Tuning a nanobody against PTS lactose/cellobiose transporter subunit IIA

A methionine projecting from a helix lay at the heart of the modelled binding site on PTS lactose/cellobiose transporter subunit IIA, a component of a bacterial sugar uptake system. The binder was a nanobody (VHH). Every structure and every effect on binding described here was predicted by computer rather than measured.

Target sequence: MEKSTKSQELISVSMQIIMHAGNAKNLASSAFEAAKTKNFKKAQEQIDSARSEITSAHNAQTNIIQSEAKGVVYDYSPLFAHAQDTLMTISSEMNNIERMIEVLKILFEKEENYNE

Starting nanobody: QLQLVETGGGLVKPGGSLRLSCVVSGFTYDDYYDAWVRQAPGKELEWVSSILSKDEDPYYEDSVKGRFTISTDNAKNTLYLQMSSLKPEDTAVYYCMRIVLTTPLQLYWGQGTQVTVSS

Residues are numbered sequentially along each chain, not by an antibody scheme. The central methionine, target M15, was surrounded by nanobody Y33, W47, S50 and I99. Of the nanobody's binding loops, CDR1 also reached target L79, CDR2 met target K3 and I11, and CDR3 covered target I18, H82 and T86. Each candidate below made one change to the current lead, meaning the best design up to that point, and was judged against it.

1. The sequence containing P58T was predicted to bind the target about as tightly as the starting design. This CDR2 proline had hydrogen-bonded to target K3 through its backbone, whereas threonine only grazed that lysine. Elsewhere, framework W109 gained a contact with target G22, so a small loss and a small gain may have cancelled. The starting design remained the current lead.

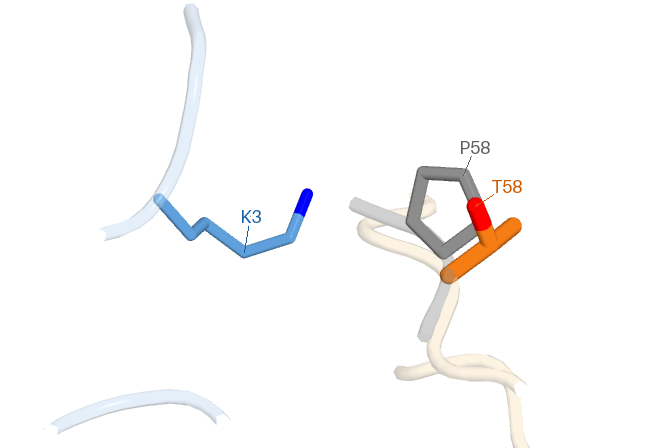
P58T beside target K3, with the old side chain in gray, the new one in orange and the target in blue. Throughout, dashed lines are the polar contacts of just the one model drawn; the description keeps to bonds found in a majority of the models.

2. Under the Y33L variant, interaction with the target was predicted to be strongly disfavoured. The CDR1 tyrosine had rested against target M15 and L79, and with leucine the nanobody could no longer be placed reliably. Leucine is hydrophobic but shorter and lacks a flat ring, which suggested that reach and shape mattered here. Y33 stayed.

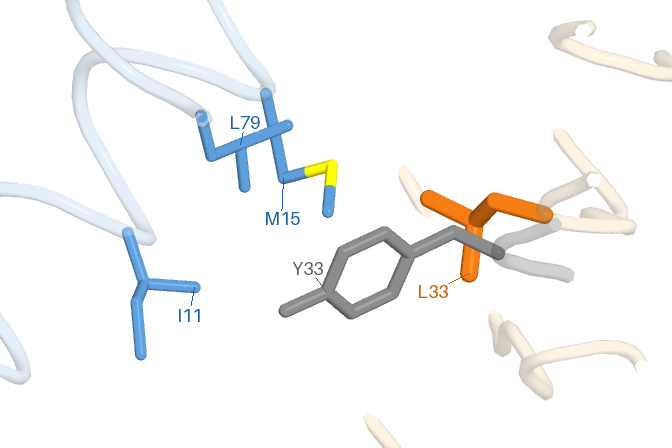
Y33L with target I11, M15 and L79.

3. The predicted effect of T103Y on binding, judged against the current lead, was neutral. In CDR3, threonine had touched target H82 and hydrogen-bonded to it. Tyrosine still leaned on H82 but also reached target D85, which became its hydrogen-bond partner, while nanobody L105 lost its backbone bond to target T86. The exchange appeared roughly even, and the change was not kept.

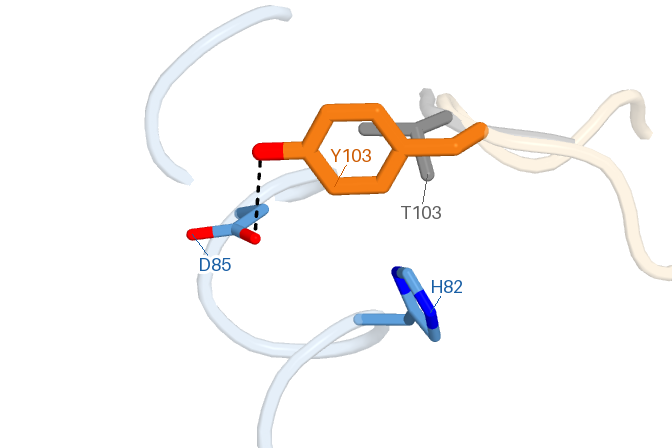
T103Y with target H82 and D85.

4. The sequence containing L52Y was predicted to bind more tightly, and it became the current lead. Neither residue at this CDR2 position made a persistent contact with the target. Elsewhere, framework W109 picked up target G22, and nanobody T103 lost its hydrogen bond to target H82. These shifts did not clearly explain the gain, although an indirect effect on loop shape was possible.

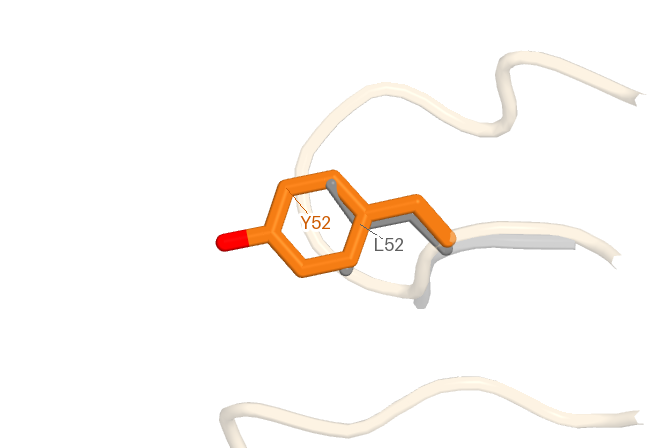
L52Y, with no target residue near enough to be drawn.

5. With L105N, the modelled interaction was heavily disfavoured, and the change was dropped. The CDR3 leucine had nestled against target I18 and H82. Asparagine gave up those contacts and formed a backbone hydrogen bond to target K25 instead, while nanobody S50 and L107 came away from target M15 and I18, respectively. A polar amide probably could not hold the loop on a patch suited to a hydrocarbon side chain.

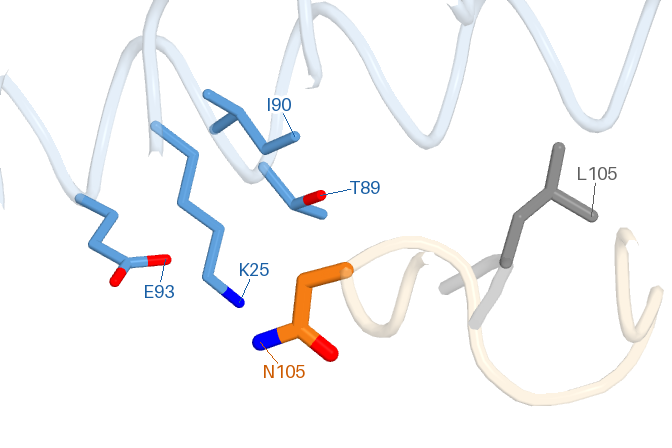
L105N, with the old binder laid onto the new pose and target K25, T89, I90 and E93 drawn.

6. The computed effect of P104H was a large reduction in binding. This CDR3 proline had no lasting target contact in the current lead, yet histidine left the complex without a dependable arrangement. Direct contacts therefore offered no explanation. Proline restricts the backbone and may have held the loop in a shape that its neighbours needed. It was retained.

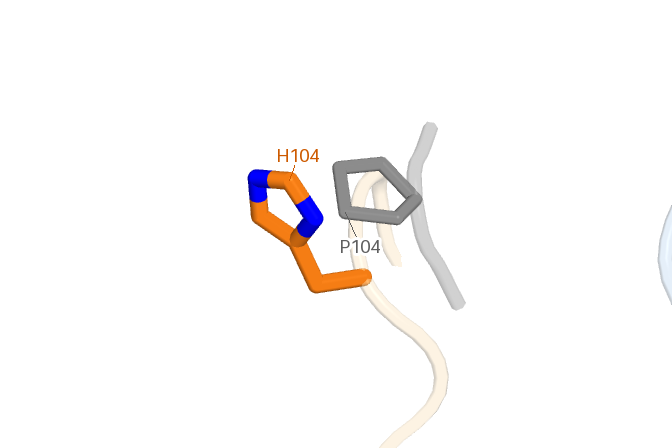
P104H, with no target residue close enough to appear.

7. The sequence containing Y59R was predicted to bind far more loosely and was set aside. The CDR2 tyrosine had lain against target I11, and with arginine the binding geometry became uncertain. An aromatic ring gives an isoleucine a broad nonpolar face to rest on, for which a flexible, charged side chain was probably a poor substitute.

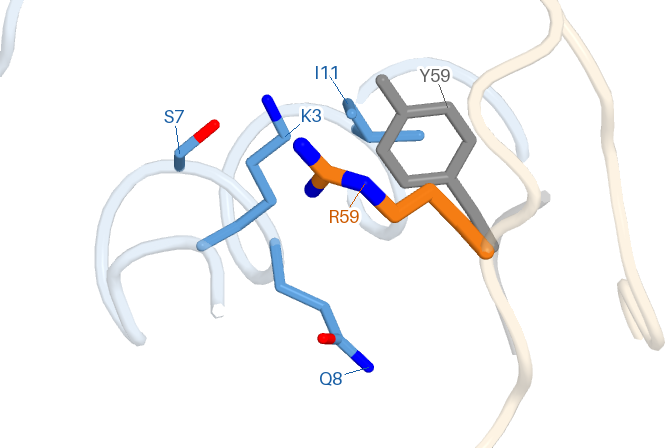
Y59R with target K3, S7, Q8 and I11.

8. Under the L101F variant, binding was expected to be sharply disfavoured. The CDR3 leucine had only brushed target L79, and the larger phenylalanine yielded no trustworthy model of the complex. A light contact need not mean spare room: the rigid ring may have crowded the target or its own loop. The current lead kept L101.

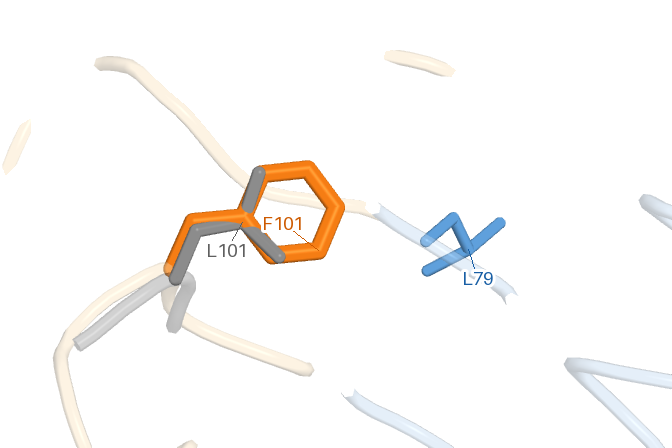
L101F beside target L79.

9. The predicted effect of I99L, judged against the current lead, was a steep reduction in binding. Isoleucine in CDR3 had spanned target M15 and I18, whereas the leucine variant found no well-defined position on the target. The two residues are the same size and differ in where they branch, so this spot appeared sensitive to shape as well as hydrophobicity. The change was discarded.

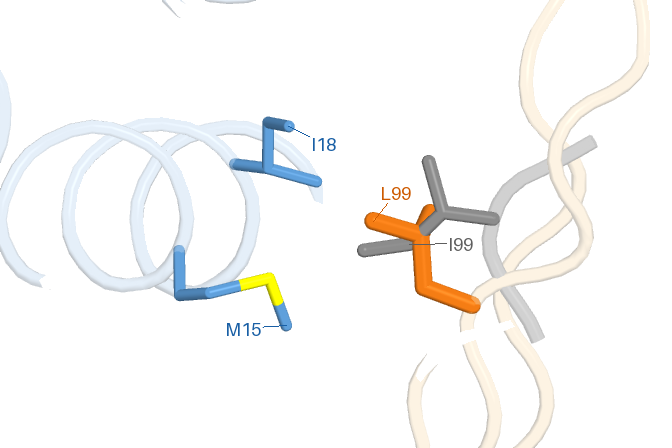
I99L with target M15 and I18.

10. The sequence containing P58T, this time on top of L52Y, was predicted to bind more tightly. Neither proline nor threonine held a steady contact with the target in this setting, so contacts did not account for the result. Since the same change had been neutral in candidate 1, its value seemed to depend on the rest of CDR2. The current lead now carried L52Y+P58T.

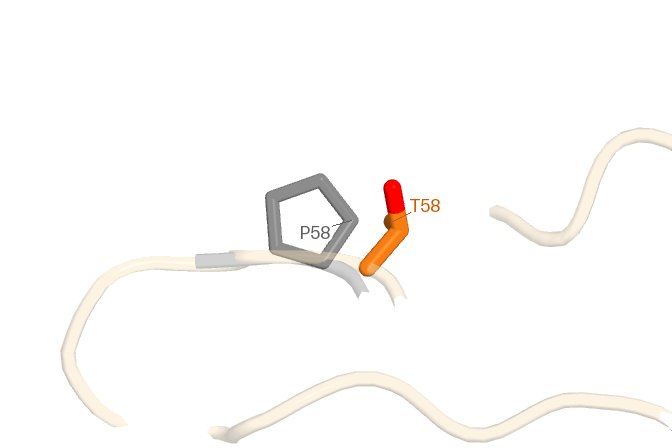
P58T, with no target residue within drawing distance.

11. Under the I99M variant, the computed interaction was disfavoured. Methionine preserved the contacts with target M15 and I18, and nanobody Y59 even added one with target Q8, so no missing contact explained the decline. Together with candidate 9, this suggested that isoleucine, branched close to the backbone, fitted better than either alternative. I99 stayed.

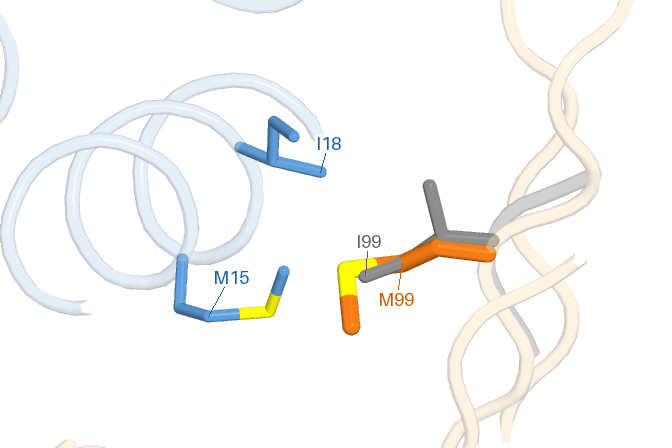
I99M with target M15 and I18.

12. The modelled effect of S50W was a large reduction in binding. The small CDR2 serine had touched target M15, and tryptophan reached target I11 as well. Nanobody L105 gained a backbone hydrogen bond to target T86, while framework E44 lost its bond to target S56. Despite its wider reach, the bulky ring may have strained the fit at the centre of the site. It was not carried forward.

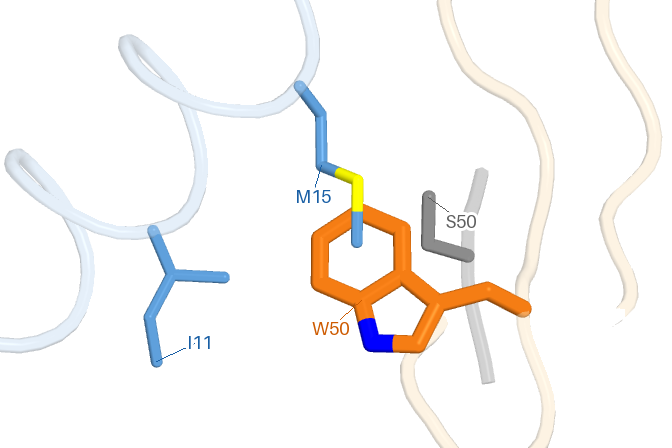
S50W with target I11 and M15.

13. The sequence containing T103L was predicted to bind with essentially unchanged tightness. In this lead, threonine made only glancing contact with target H82, and leucine did the same. As with tyrosine in candidate 3, the position seemed to accept a different uncharged side chain without profiting from it. Threonine was kept.

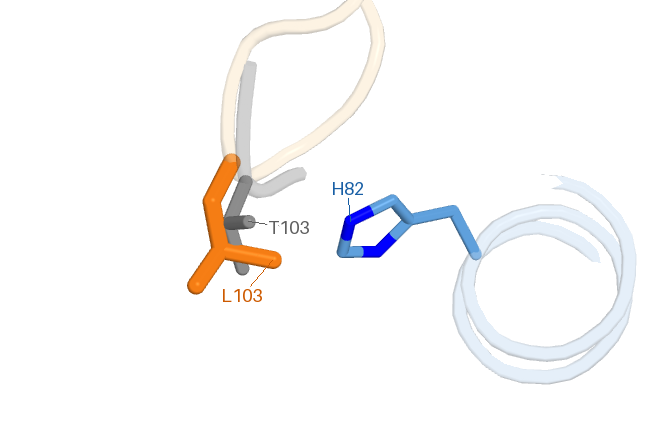
T103L beside target H82.

14. Under the Y59F variant, interaction with the target was expected to be largely unaffected, and the current lead stood. Phenylalanine lay against target K3 and I11 just as tyrosine had. Removing the hydroxyl cost little, whereas arginine had cost a great deal, which pointed to the aromatic ring as the useful part.

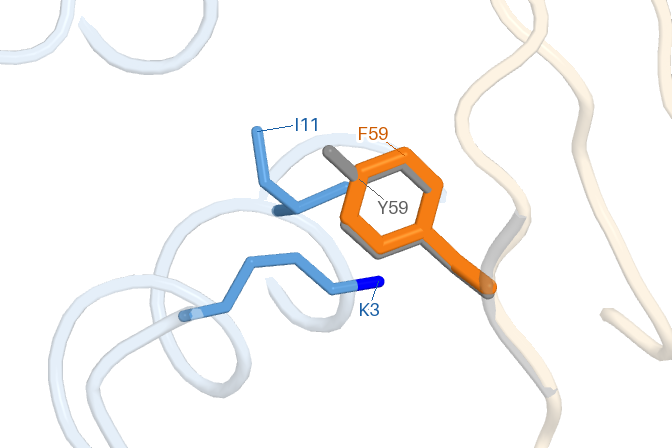
Y59F with target K3 and I11.

15. The predicted effect of S50V on binding was an improvement, making S50V+L52Y+P58T the current lead. Valine kept serine's contact with target M15, and the surroundings adjusted. Nanobody Y33 moved from target M15 to I11, and nanobody Y59 added target S7 and Q8, while framework E44 and L45 let go of target S56 and M19, respectively. A compact nonpolar group probably suited the methionine better than a hydroxyl did, without the bulk of tryptophan.

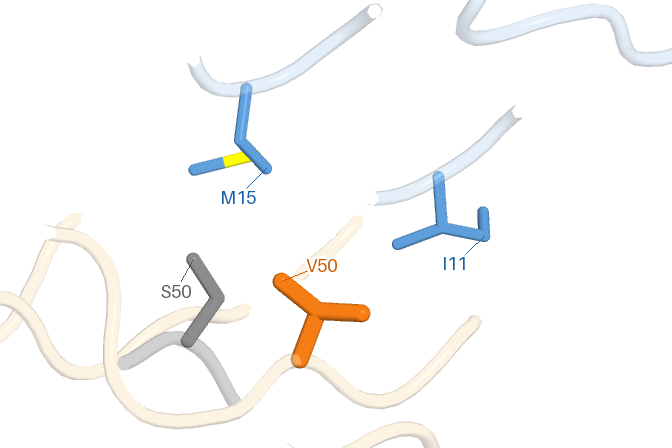
S50V with target I11 and M15.

16. The sequence containing M97F was predicted to bind more loosely. Methionine at the base of CDR3 had scarcely reached target M15, while phenylalanine pressed against both target M15 and I18. Further along the loop, however, nanobody L101 lost its contact with target P78. Filling space at the base may have displaced the rest of the loop, and the change was not kept.

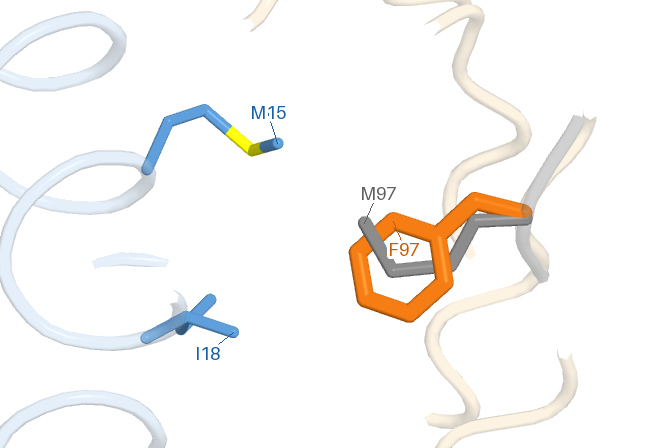
M97F with target M15 and I18.

17. With T103K, the modelled interaction was disfavoured. By now, threonine was hydrogen-bonding to both target H82 and D85. Lysine lay along H82 and formed a salt bridge with D85, but nanobody L101 again lost target P78. The charge pair apparently did not repay the loss of threonine's hydrogen bonds and the nearby packing, so T103 remained.

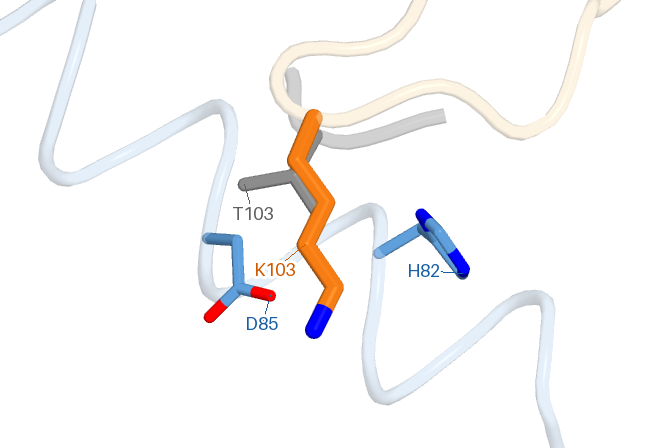
T103K with target H82 and D85.

18. The computed effect of Y33K, judged against the current lead, was a severe reduction in binding. Tyrosine had bridged target I11 and L79, and lysine held only L79. Nanobody V50 gained target I11, but nanobody L101 parted from target P78 and H82. Like leucine earlier, lysine seemed unable to replace the broad ring, and it was rejected.

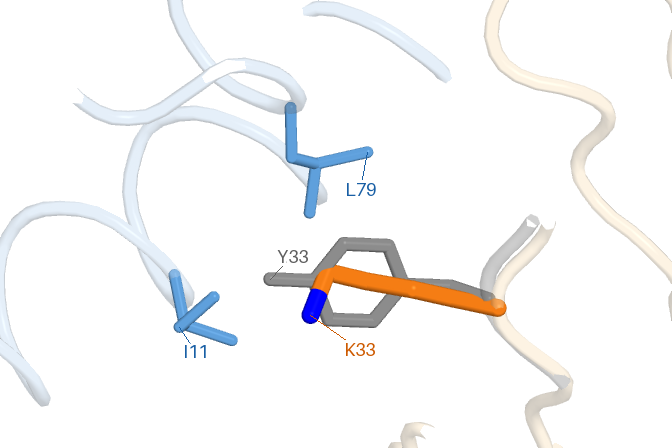
Y33K with target I11 and L79.

19. The sequence containing P104K was predicted to bind much more loosely and was not adopted. In this lead, proline sat against target T86 and T89, whereas lysine found no stable partner. Although nanobody V50 gained target I11, nanobody L101 lost target L79, and nanobody T102 and T103 lost their hydrogen bonds to target H82. Losses spreading along CDR3 supported the inference that proline shaped the loop.

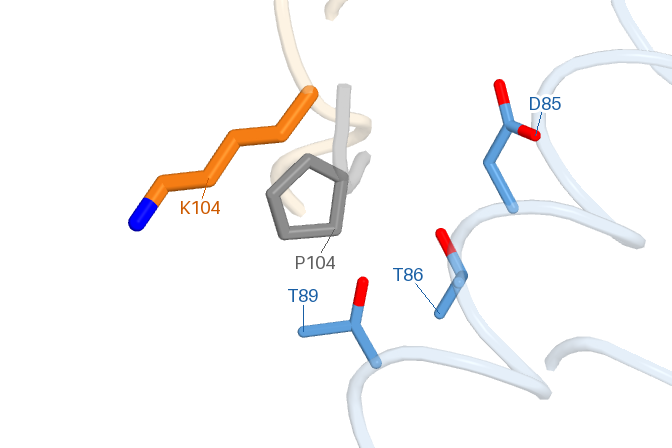
P104K with target D85, T86 and T89.

The best design overall was candidate 15, carrying S50V+L52Y+P58T. It was predicted to bind far better than the starting nanobody, and its interface was modelled with confidence.

Final sequence: QLQLVETGGGLVKPGGSLRLSCVVSGFTYDDYYDAWVRQAPGKELEWVSVIYSKDEDTYYEDSVKGRFTISTDNAKNTLYLQMSSLKPEDTAVYYCMRIVLTTPLQLYWGQGTQVTVSS

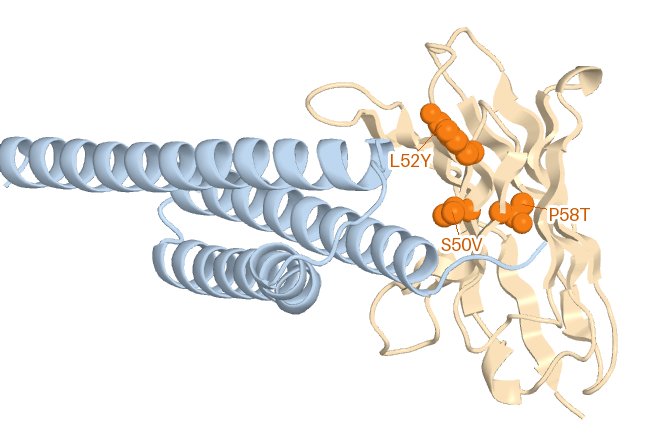
The whole final complex, with the target in pale blue, the nanobody in pale orange and the side chains of S50V+L52Y+P58T as orange spheres.

Taken together, the predictions favoured a binder that covered target I11, M15, I18 and L79 with closely fitting hydrophobic and aromatic side chains. On the nanobody, that meant tyrosine at 33, a compact valine at 50, tyrosine or phenylalanine at 59, isoleucine at 99 and leucine at 105. Nanobody W47 and L107 also covered this patch, while nanobody D57 formed a salt bridge with target K3 and the backbone of nanobody Y60 bonded to target Q8, though none of these was varied.

Along the target helix from P78 to T89, the predictions favoured a CDR3 with leucine at 101, proline at 104 and an uncharged residue at 103, where threonine could hydrogen-bond to target H82 and D85. In CDR2, they favoured tyrosine at 52 and, once that was present, threonine at 58, for reasons the contacts did not reveal. They disfavoured positive charge at nanobody positions 33, 59, 103 and 104, a polar amide at 105, and bulky rings at 50, 97, 101 and 104. Even hydrophobic replacements at 33 and 99 weakened predicted binding, so matching the shape of this surface appeared to matter more than simply touching more of it.